Editing a nanobody against a DUF4352 domain-containing protein

The target was a DUF4352 domain-containing protein from a Sphingobacteriaceae bacterium.

Target sequence: MIPDSVTFSNHKVVLSIKNIKAKDVFNQPENDTSIEITYNLEVTNNDTINGKYIFINPKNFRLVLDNHHKLTHAFYNASGADPQSTTTSVGNIFNLPAKTKPVALDLFFADSVARVKINFK

Starting nanobody, numbered sequentially along the chain: EVQLVESGGGLVQAGGSLRLFCAASGFTVSSYLVAWLRQAPGKRREWVALINPDGSINYADSVKDRFTISRDNAKNTVSLQMNSLKPEDTAIYFCAREGRPFGLLWGQGTQVTVSS

Backbone model:
């Protein structure tokens, strides 16, 4: 499943969620299964060549679950892009409770939030 | 007048250590995200380490377990301890604060050169 991208700052900033994957993790003491979600964050800076560097700290991104709860990352990597370039960060991870599904990711930039839907095939 | 002034750069042999300092003025380091980034010749800028206002810390994979970011609120400084340095760590190192509405406020940078 490849989620859509979102834009900020009059389309100068495009954040794209790529390579989203889900993996079941069996938890021995609890005798249940949790879900590890990984994704790559692609940051595109469409500003002019003399524009500003865009730095993205995904600490405040939230994974929205089918039960309407929102999760913080288990692990995340910052990234950034010079004007007229795209940078991808890897290794962004959420750990989900058993029997839940991710439905969306809330992305934050410059005091704005945008929601990217997550559709599993 | 927000300013960030880096110091502590220099020449060091591979396997060695350096400690970088970032002196902040015009803002309180504990109130903003502060990051170290670096840029090697001909390369894009890359982030290295960050510390959030709440004190949580994140590192790029390439420096994890070798570099340590810390913050001294009394001196209003942020430091980067760099151990086990490699030639690939050669770069200009920048201290930066998160900007509003976006971007980073940069210091002038300090050169770190790791000889083989």
């Amino acid at each position: 499943m490849i989620p859509d991208s979102v834009t900020f700052s009059n389309h100068k900033v495009v954040l794209s969620i790529k390579n989203i994957k889900a993996k079941d993790v069996f938890n021995q003491p609890e005798n249940d299964t949790s879900i590890e979600i990984t994704y790559n964050l692609e940051v595109t800076n469409n500003d002019t060549i003399n524009g500003k560097y865009i730095f993205i700290n995904p600490k405040n991104f939230r994974l929205v679950l089918d039960n309407h709860h929102k999760l913080t990352h288990a692990f995340y990597n910052a990234s950034g892009a010079d004007p007229q370039s795209t940078t991808t960060s890897v290794g962004n991870i959420f750990n989900l409770p058993a029997k839940t599904k991710p439905v969306a990711l809330d992305l934050f930039f410059a005091d704005s939030v945008a929601r990217v839907k997550i559709n599993f095939k | 007048e927000v300013q960030l002034v880096e110091s502590g750069g220099g020449l060091v042999q591979a396997g060695g250590s350096l400690r970088l300092f970032c002196a902040a003025s015009g803002f309180t380091v504990s109130s903003y995200l502060v990051a170290w980034l670096r840029q090697a010749p001909g390369k894009r800028r890359e982030w290295v380490a960050l510390i959030n206002p709440d004190g949580s810390i994140n590192y790029a994979d390439s420096v994890k377990d070798r570099f340590t970011i810390s913050r001294d609120n009394a001196k209003n400084t942020v430091s980067l301890q760099m151990n086990s340095l490699k030639p690939e760590d050669t770069a200009i190192y920048f201290c930066a604060r998160e900007g509003r509405p976006f971007g980073l406020l940069w210091g002038q940078g300090t050169q770190v050169t790791v000889s083989s």

All structures, and all verdicts on whether an edit helped binding, were computed rather than measured.

L50V with N58K vs. the starting design, the first parent: predicted advantage to the parent. In the binder's CDR2, Leu50 had grazed target Phe55 and Ala78, while Asn58 lay against target Tyr76 and hydrogen-bonded to its backbone. The variant had no reliable pose, and neither edit could be singled out.

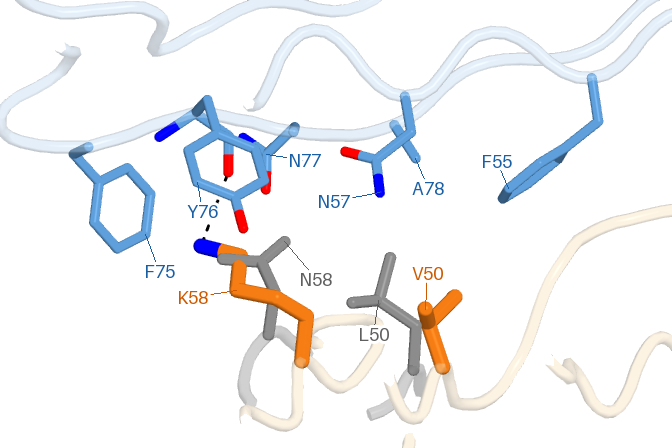
L50V and N58K near target Phe55, Tyr76 and Ala78, with old side chains gray, new ones orange and target residues blue. Each close-up shows one of several predicted models, with close polar atoms joined by dashes; a bond that most other predictions lack is treated as absent in the text.

Against the parent, the D54S variant lost on predicted affinity. Binder Asp54, in CDR2, had formed a salt bridge with target Lys59. No dependable pose emerged, but serine is uncharged, so losing that pairing was the likely cost.

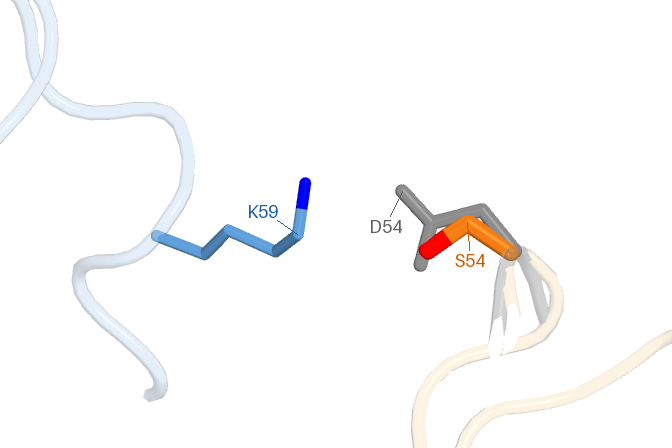
D54S laid onto the parent's pose, beside target Lys59.

The Y59D, L104P variant was predicted to engage the target less strongly than the parent did. Binder Tyr59 in CDR2 had only brushed target Asn77, whereas Leu104 in CDR3 rested on target Tyr53 and Phe55. Proline may have spoiled that packing or bent the loop, but the pose was uncertain and the edits inseparable.

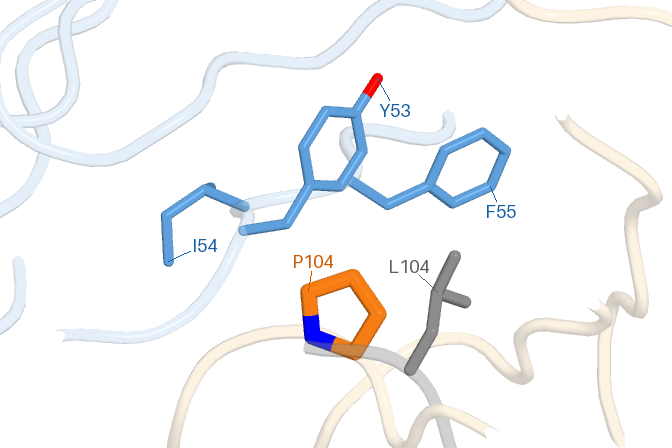
L104P beside target Tyr53, Ile54 and Phe55.

L33P vs. the parent: predicted advantage to the variant, which became the new parent. Binder Leu33 in CDR1 had leaned on target Asn57, which proline scarcely reached. Instead, binder Leu50 met Asn57, and binder Arg100 formed a salt bridge with target Asp111. The smaller, stiffer residue may have let its neighbors settle closer.

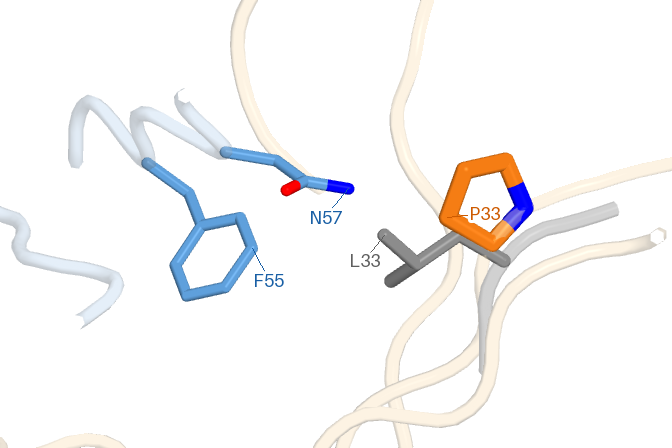
L33P near target Phe55 and Asn57.

Against the parent, the N58I, P101Q variant won on predicted affinity by a wide margin, and both edits were carried forward. Binder Ile58 gave up asparagine's hydrogen bonds to target Tyr76 but packed across Tyr76, Asn77 and Ala78. In CDR3, Pro101 had skimmed target Ala110, and Gln101 found no lasting partner. The contacts pointed to broader nonpolar packing at 58, although the pair could not establish that.

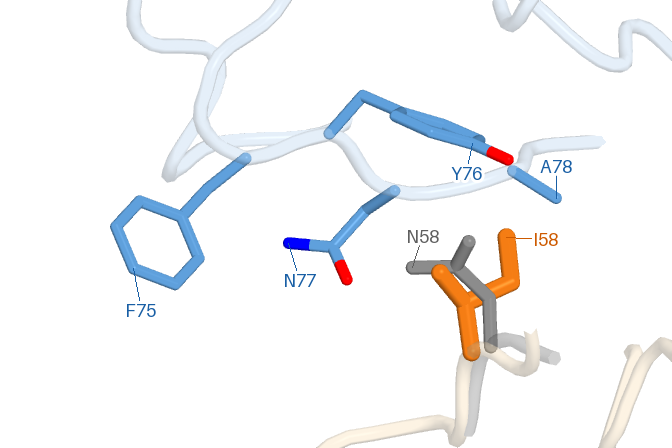
N58I beside target Tyr76, Asn77 and Ala78.

The N52D variant was predicted to engage the target about as strongly as the parent did, and was not kept. Like asparagine, Asp52 in the binder's CDR2 hydrogen-bonded to target Asn57 and Tyr76 and lay against Lys59. The added charge made no salt bridge, and the similar shape apparently did the same job. Binder Phe102 shifted from target Lys52 toward Phe8, Ile56 and the Phe55 backbone, while binder Ala35 and Leu50 left Phe55.

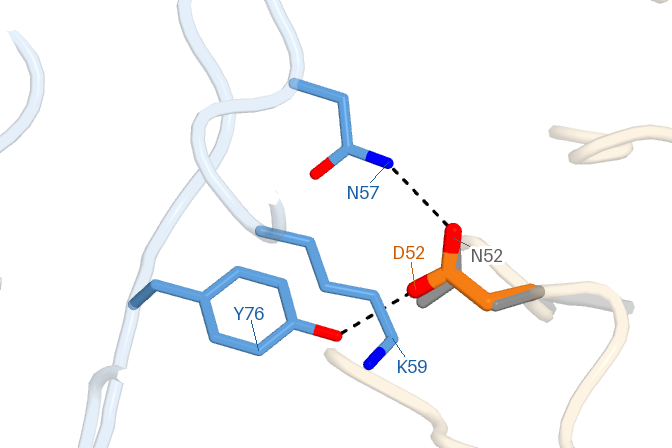
N52D among target Asn57, Lys59 and Tyr76.

D54P vs. the parent: a large predicted advantage to the parent. The variant could not be placed with confidence. Proline cannot form the salt bridge with target Lys59, and may also have strained the CDR2 turn.

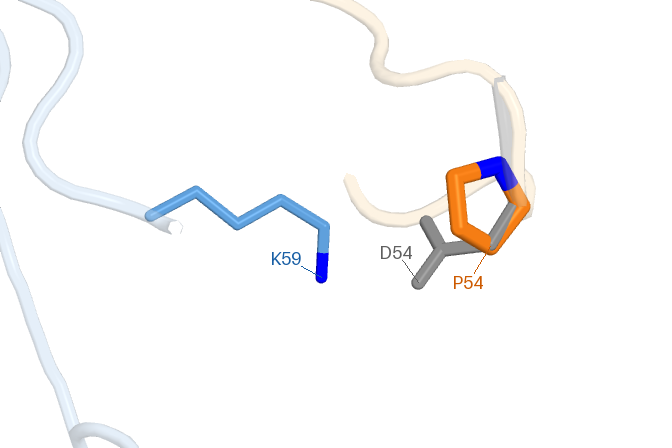
D54P laid onto the parent's pose, near target Lys59.

Against the parent, the L50Y, Y59F variant lost heavily on predicted affinity. Binder Leu50 had fitted against target Phe55 and Asn57, while Tyr59 hardly met target Asn77. Crowding by a tyrosine ring at 50 seemed likelier than harm from a missing hydroxyl at 59, but no trustworthy pose was available to check.

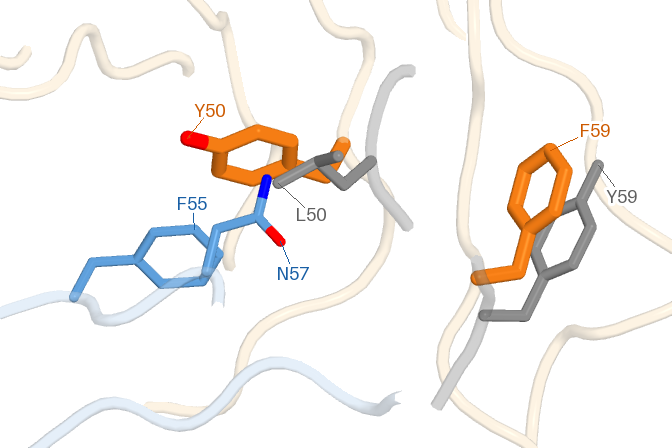
L50Y and Y59F, with target Phe55 and Asn57.

The D54E, F102R variant was predicted to engage the target far less strongly than the parent did. Binder Glu54 preserved the salt bridge with target Lys59. In CDR3, Phe102 had nestled among target Val13, Ile54, Phe109, Lys12 and Lys52, whereas Arg102 held no stable contact. A positive charge probably suited this greasy, lysine-edged patch poorly, though the edit was not tested alone.

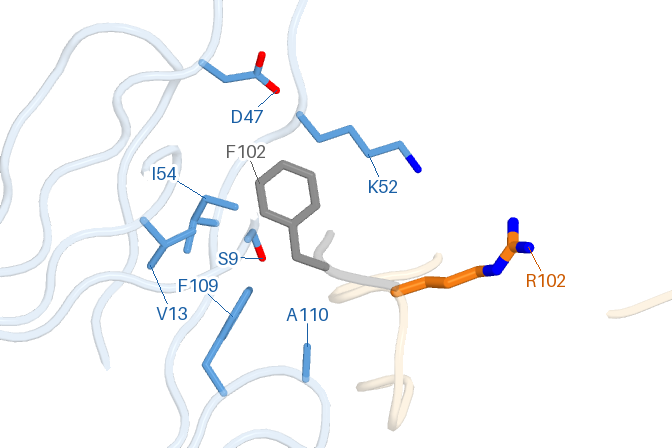
F102R near target Val13, Lys52, Ile54 and Phe109.

G103D vs. the parent: predicted advantage to the variant, which took over as parent. Gly103 in the binder's CDR3 had barely reached target Lys52 and Tyr53. Aspartate lay along Lys52 and formed a salt bridge with it. Binder Phe102 again moved off Lys52, gaining target Phe8, Ile56 and a backbone hydrogen bond with Phe55. That shift had also accompanied the neutral N52D, so the new charge pair was the better explanation.

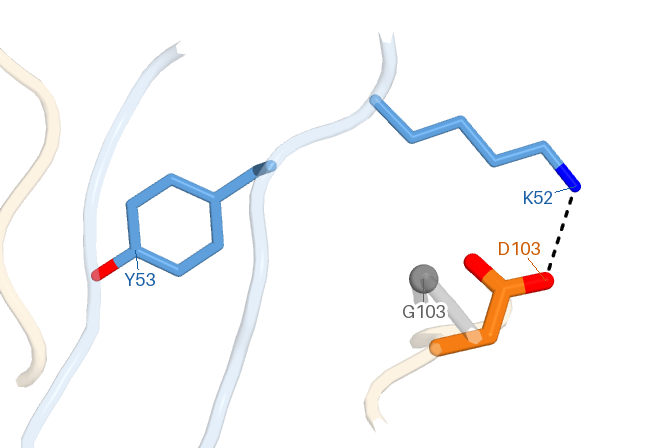
G103D beside target Lys52 and Tyr53.

Against the parent, the D103Y, L104S variant lost badly on predicted affinity. Binder Tyr103 still touched target Lys52 and hydrogen-bonded to target Asp47, but the salt bridge was gone. Ser104 only grazed target Tyr53 and Phe55, the rings that leucine had covered. Either loss could have contributed.

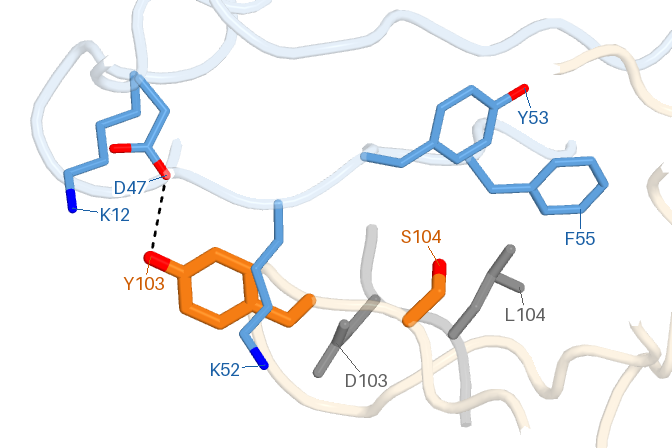
D103Y and L104S near target Asp47, Lys52, Tyr53 and Phe55.

The I58Q variant was predicted to engage the target less strongly than the parent did. Binder Gln58 hydrogen-bonded to the backbone of target Tyr76, much as asparagine had, but gave up Asn77 and Ala78. Binder Trp47 also left Asn77, gaining target Ser79. This single edit suggested that broad packing was worth more here than a hydrogen bond, which has to compete with water.

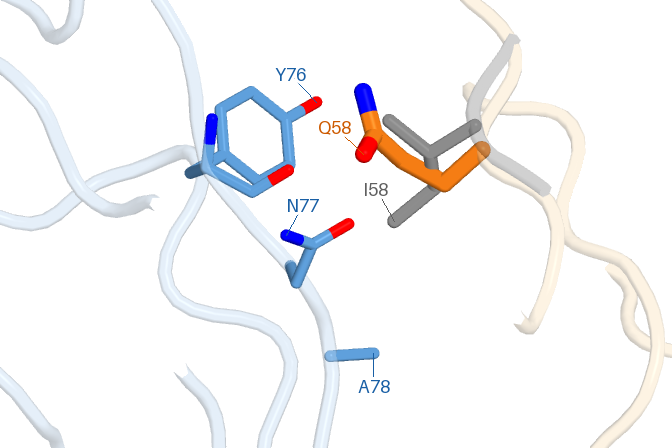
I58Q beside target Tyr76, Asn77 and Ala78.

Q101L vs. the parent: a predicted tie, so the parent stayed. Glutamine and leucine at binder position 101 both just brushed target Ser9. With so little to touch, polarity seemed to matter little.

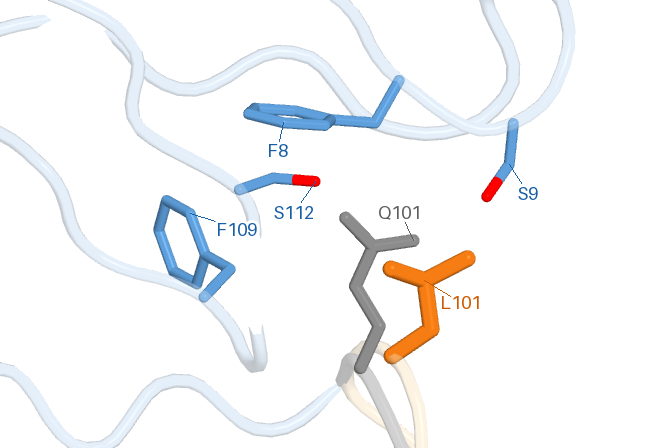
Q101L near target Phe8, Ser9 and Phe109.

Against the parent, the I58Q, R100P variant lost on predicted affinity. Binder Gln58 again exchanged packing on target Asn77 and Ala78 for a hydrogen bond to the Tyr76 backbone. Arg100 in CDR3 no longer had a consistent target partner in this parent, and proline found none. The result resembled I58Q alone, so that edit could account for it.

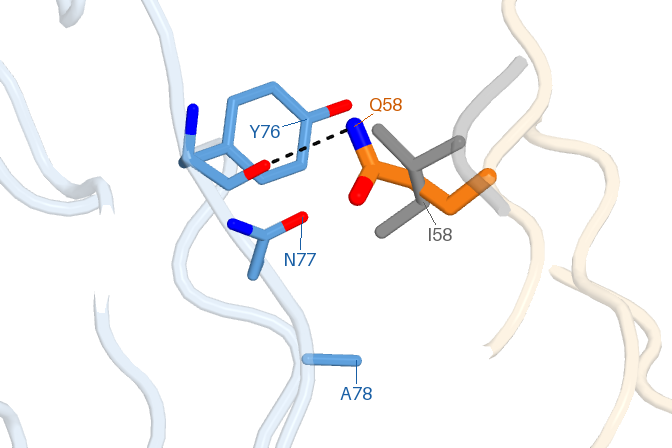
I58Q with target Tyr76, Asn77 and Ala78.

The F102Q, L104I variant was predicted to engage the target less strongly than the parent did. Binder Gln102 retained target Phe109 and a hydrogen bond to the Phe55 backbone, but lost Phe8, Val13, Ile54 and Ile56. Ile104, branched closer to the backbone than leucine, scarcely reached target Tyr53 and Phe55. Binder Asp103 also lost its salt bridge. A new hydrogen bond from binder Gln101 to target Asp111 apparently did not offset this general loosening of CDR3.

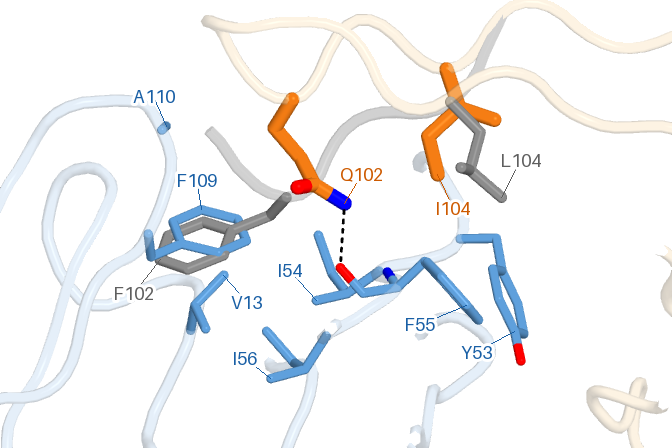
F102Q and L104I near target Val13, Tyr53, Ile54, Phe55 and Phe109.

D54W vs. the parent: predicted advantage to the parent, by a wide margin. Binder Trp54 made only glancing contact with target Lys59, while binder Trp47 lost target Asn77 and binder Glu98 lost target Asn57. As with serine and proline, removing the acid appeared costly, and bulk was no substitute.

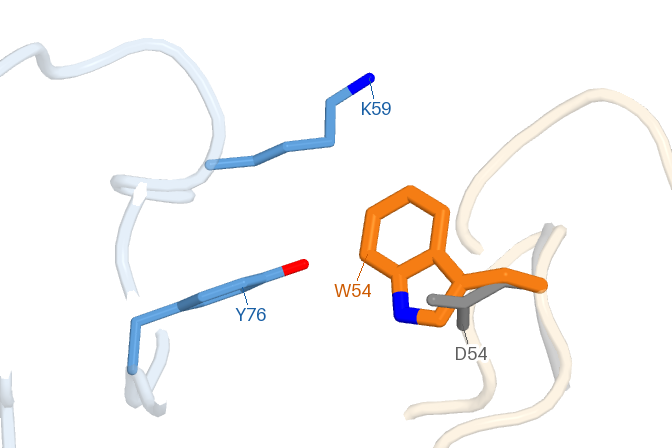
D54W near target Lys59 and Tyr76, with the parent laid onto the new pose.

Against the parent, the L50Y, D54W variant lost heavily on predicted affinity and gave no credible pose. The edits replaced the leucine that met target Phe55 and Asn57 and the aspartate paired with target Lys59. D54W alone had already caused a large drop, so the share due to L50Y remained unknown.

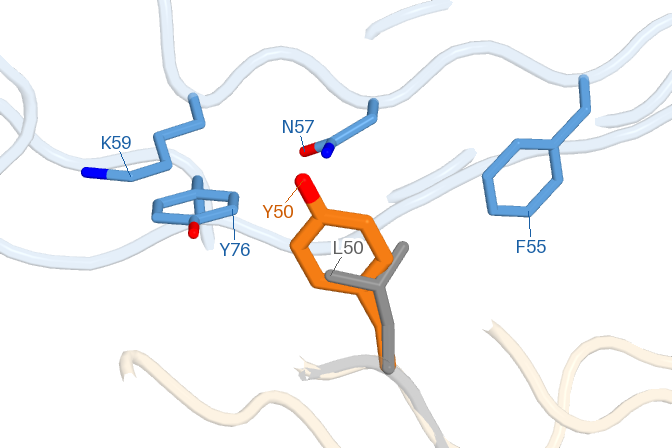
L50Y laid onto the parent's pose, with target Phe55, Asn57, Lys59 and Tyr76.

The Y59N variant was predicted to engage the target about as strongly as the parent did, and was set aside. Tyrosine and asparagine at binder position 59 both only skimmed target Asn77, suggesting a peripheral role. An added contact between binder Arg44 and target Asp82 brought no clear gain.

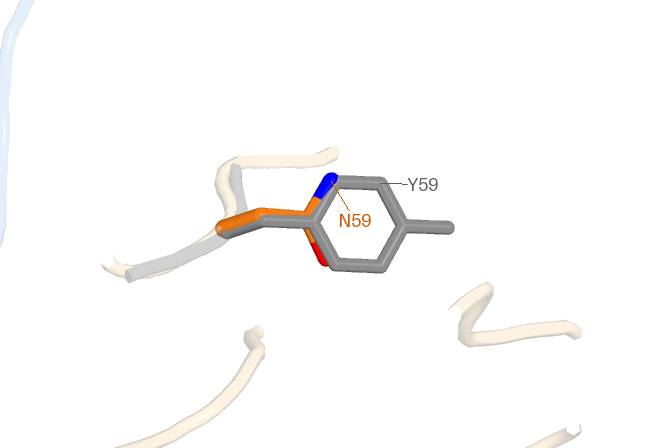
Y59N, with no target residue close enough to be drawn.

L50T with F102D vs. the parent: a large predicted advantage to the parent. The binder adopted a different pose, in which Thr50 lay against target Arg115 and hydrogen-bonded to it, and Asp102 had no settled partner. Making both hydrophobic side chains polar, and one of them charged, probably removed too much of what had anchored the original pose.

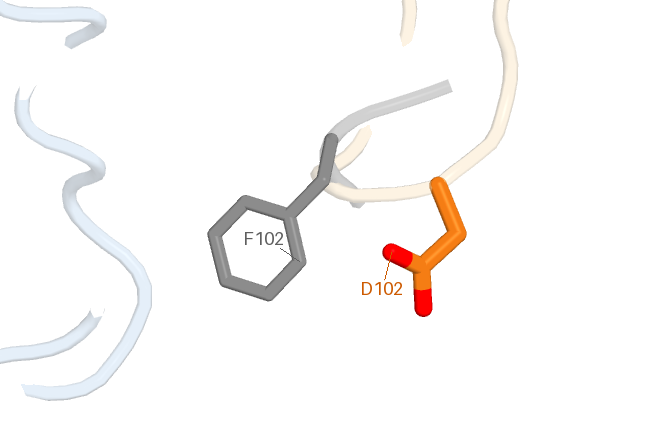
F102D, with the parent laid onto the new pose and no target residue close enough to be drawn.

The best design carried L33P, N58I, P101Q and G103D. It was predicted to bind far better than the start, with a confidently modelled interface.

Final sequence: EVQLVESGGGLVQAGGSLRLFCAASGFTVSSYPVAWLRQAPGKRREWVALINPDGSIIYADSVKDRFTISRDNAKNTVSLQMNSLKPEDTAIYFCAREGRQFDLLWGQGTQVTVSS

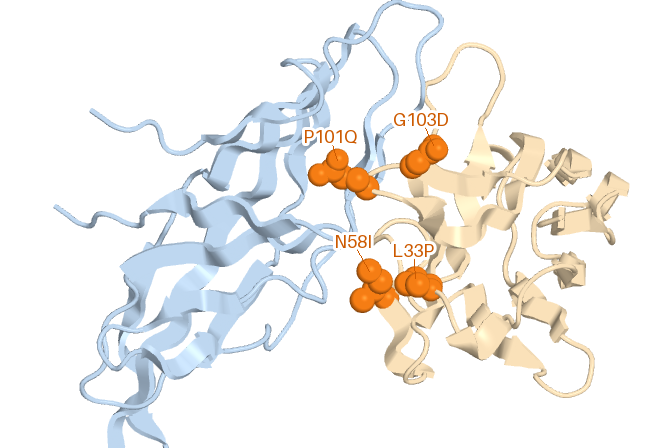
The final complex, with the target pale blue, the binder pale orange and side chains that differ from the start as orange spheres.

Overall, the predictions favored hydrophobic packing flanked by acidic side chains. Binder Phe102 filled the patch of target Phe8, Val13, Ile54, Ile56 and Phe109, and hydrogen-bonded to the Phe55 backbone. Binder Leu104 covered target Tyr53 and Phe55, and Leu50 met target Phe55 and Asn57. Every variant that replaced one of these binder residues fared worse, though always with a second edit present. At binder position 58, isoleucine spanning target Tyr76 to Ala78 was preferred to an amide. Aspartates at binder positions 54 and 103 paired with target Lys59 and Lys52, respectively.

Binder position 52 accepted asparagine or aspartate for hydrogen bonds to target Asn57 and Tyr76, proline was preferred to leucine at 33, and 59 and 101 tolerated the single edits tried. The binder's framework also contributed, though it was never edited: Leu37, Arg45 and Trp106 surrounded target Tyr53, Arg45 paired with target Asp82, and Trp47 lay across target Phe55, Asn77 and Ala78. The predictions argued against removing the acid at binder position 54 and, less directly, against polar or charged residues at 102 and changes of size or shape at 50 and 104.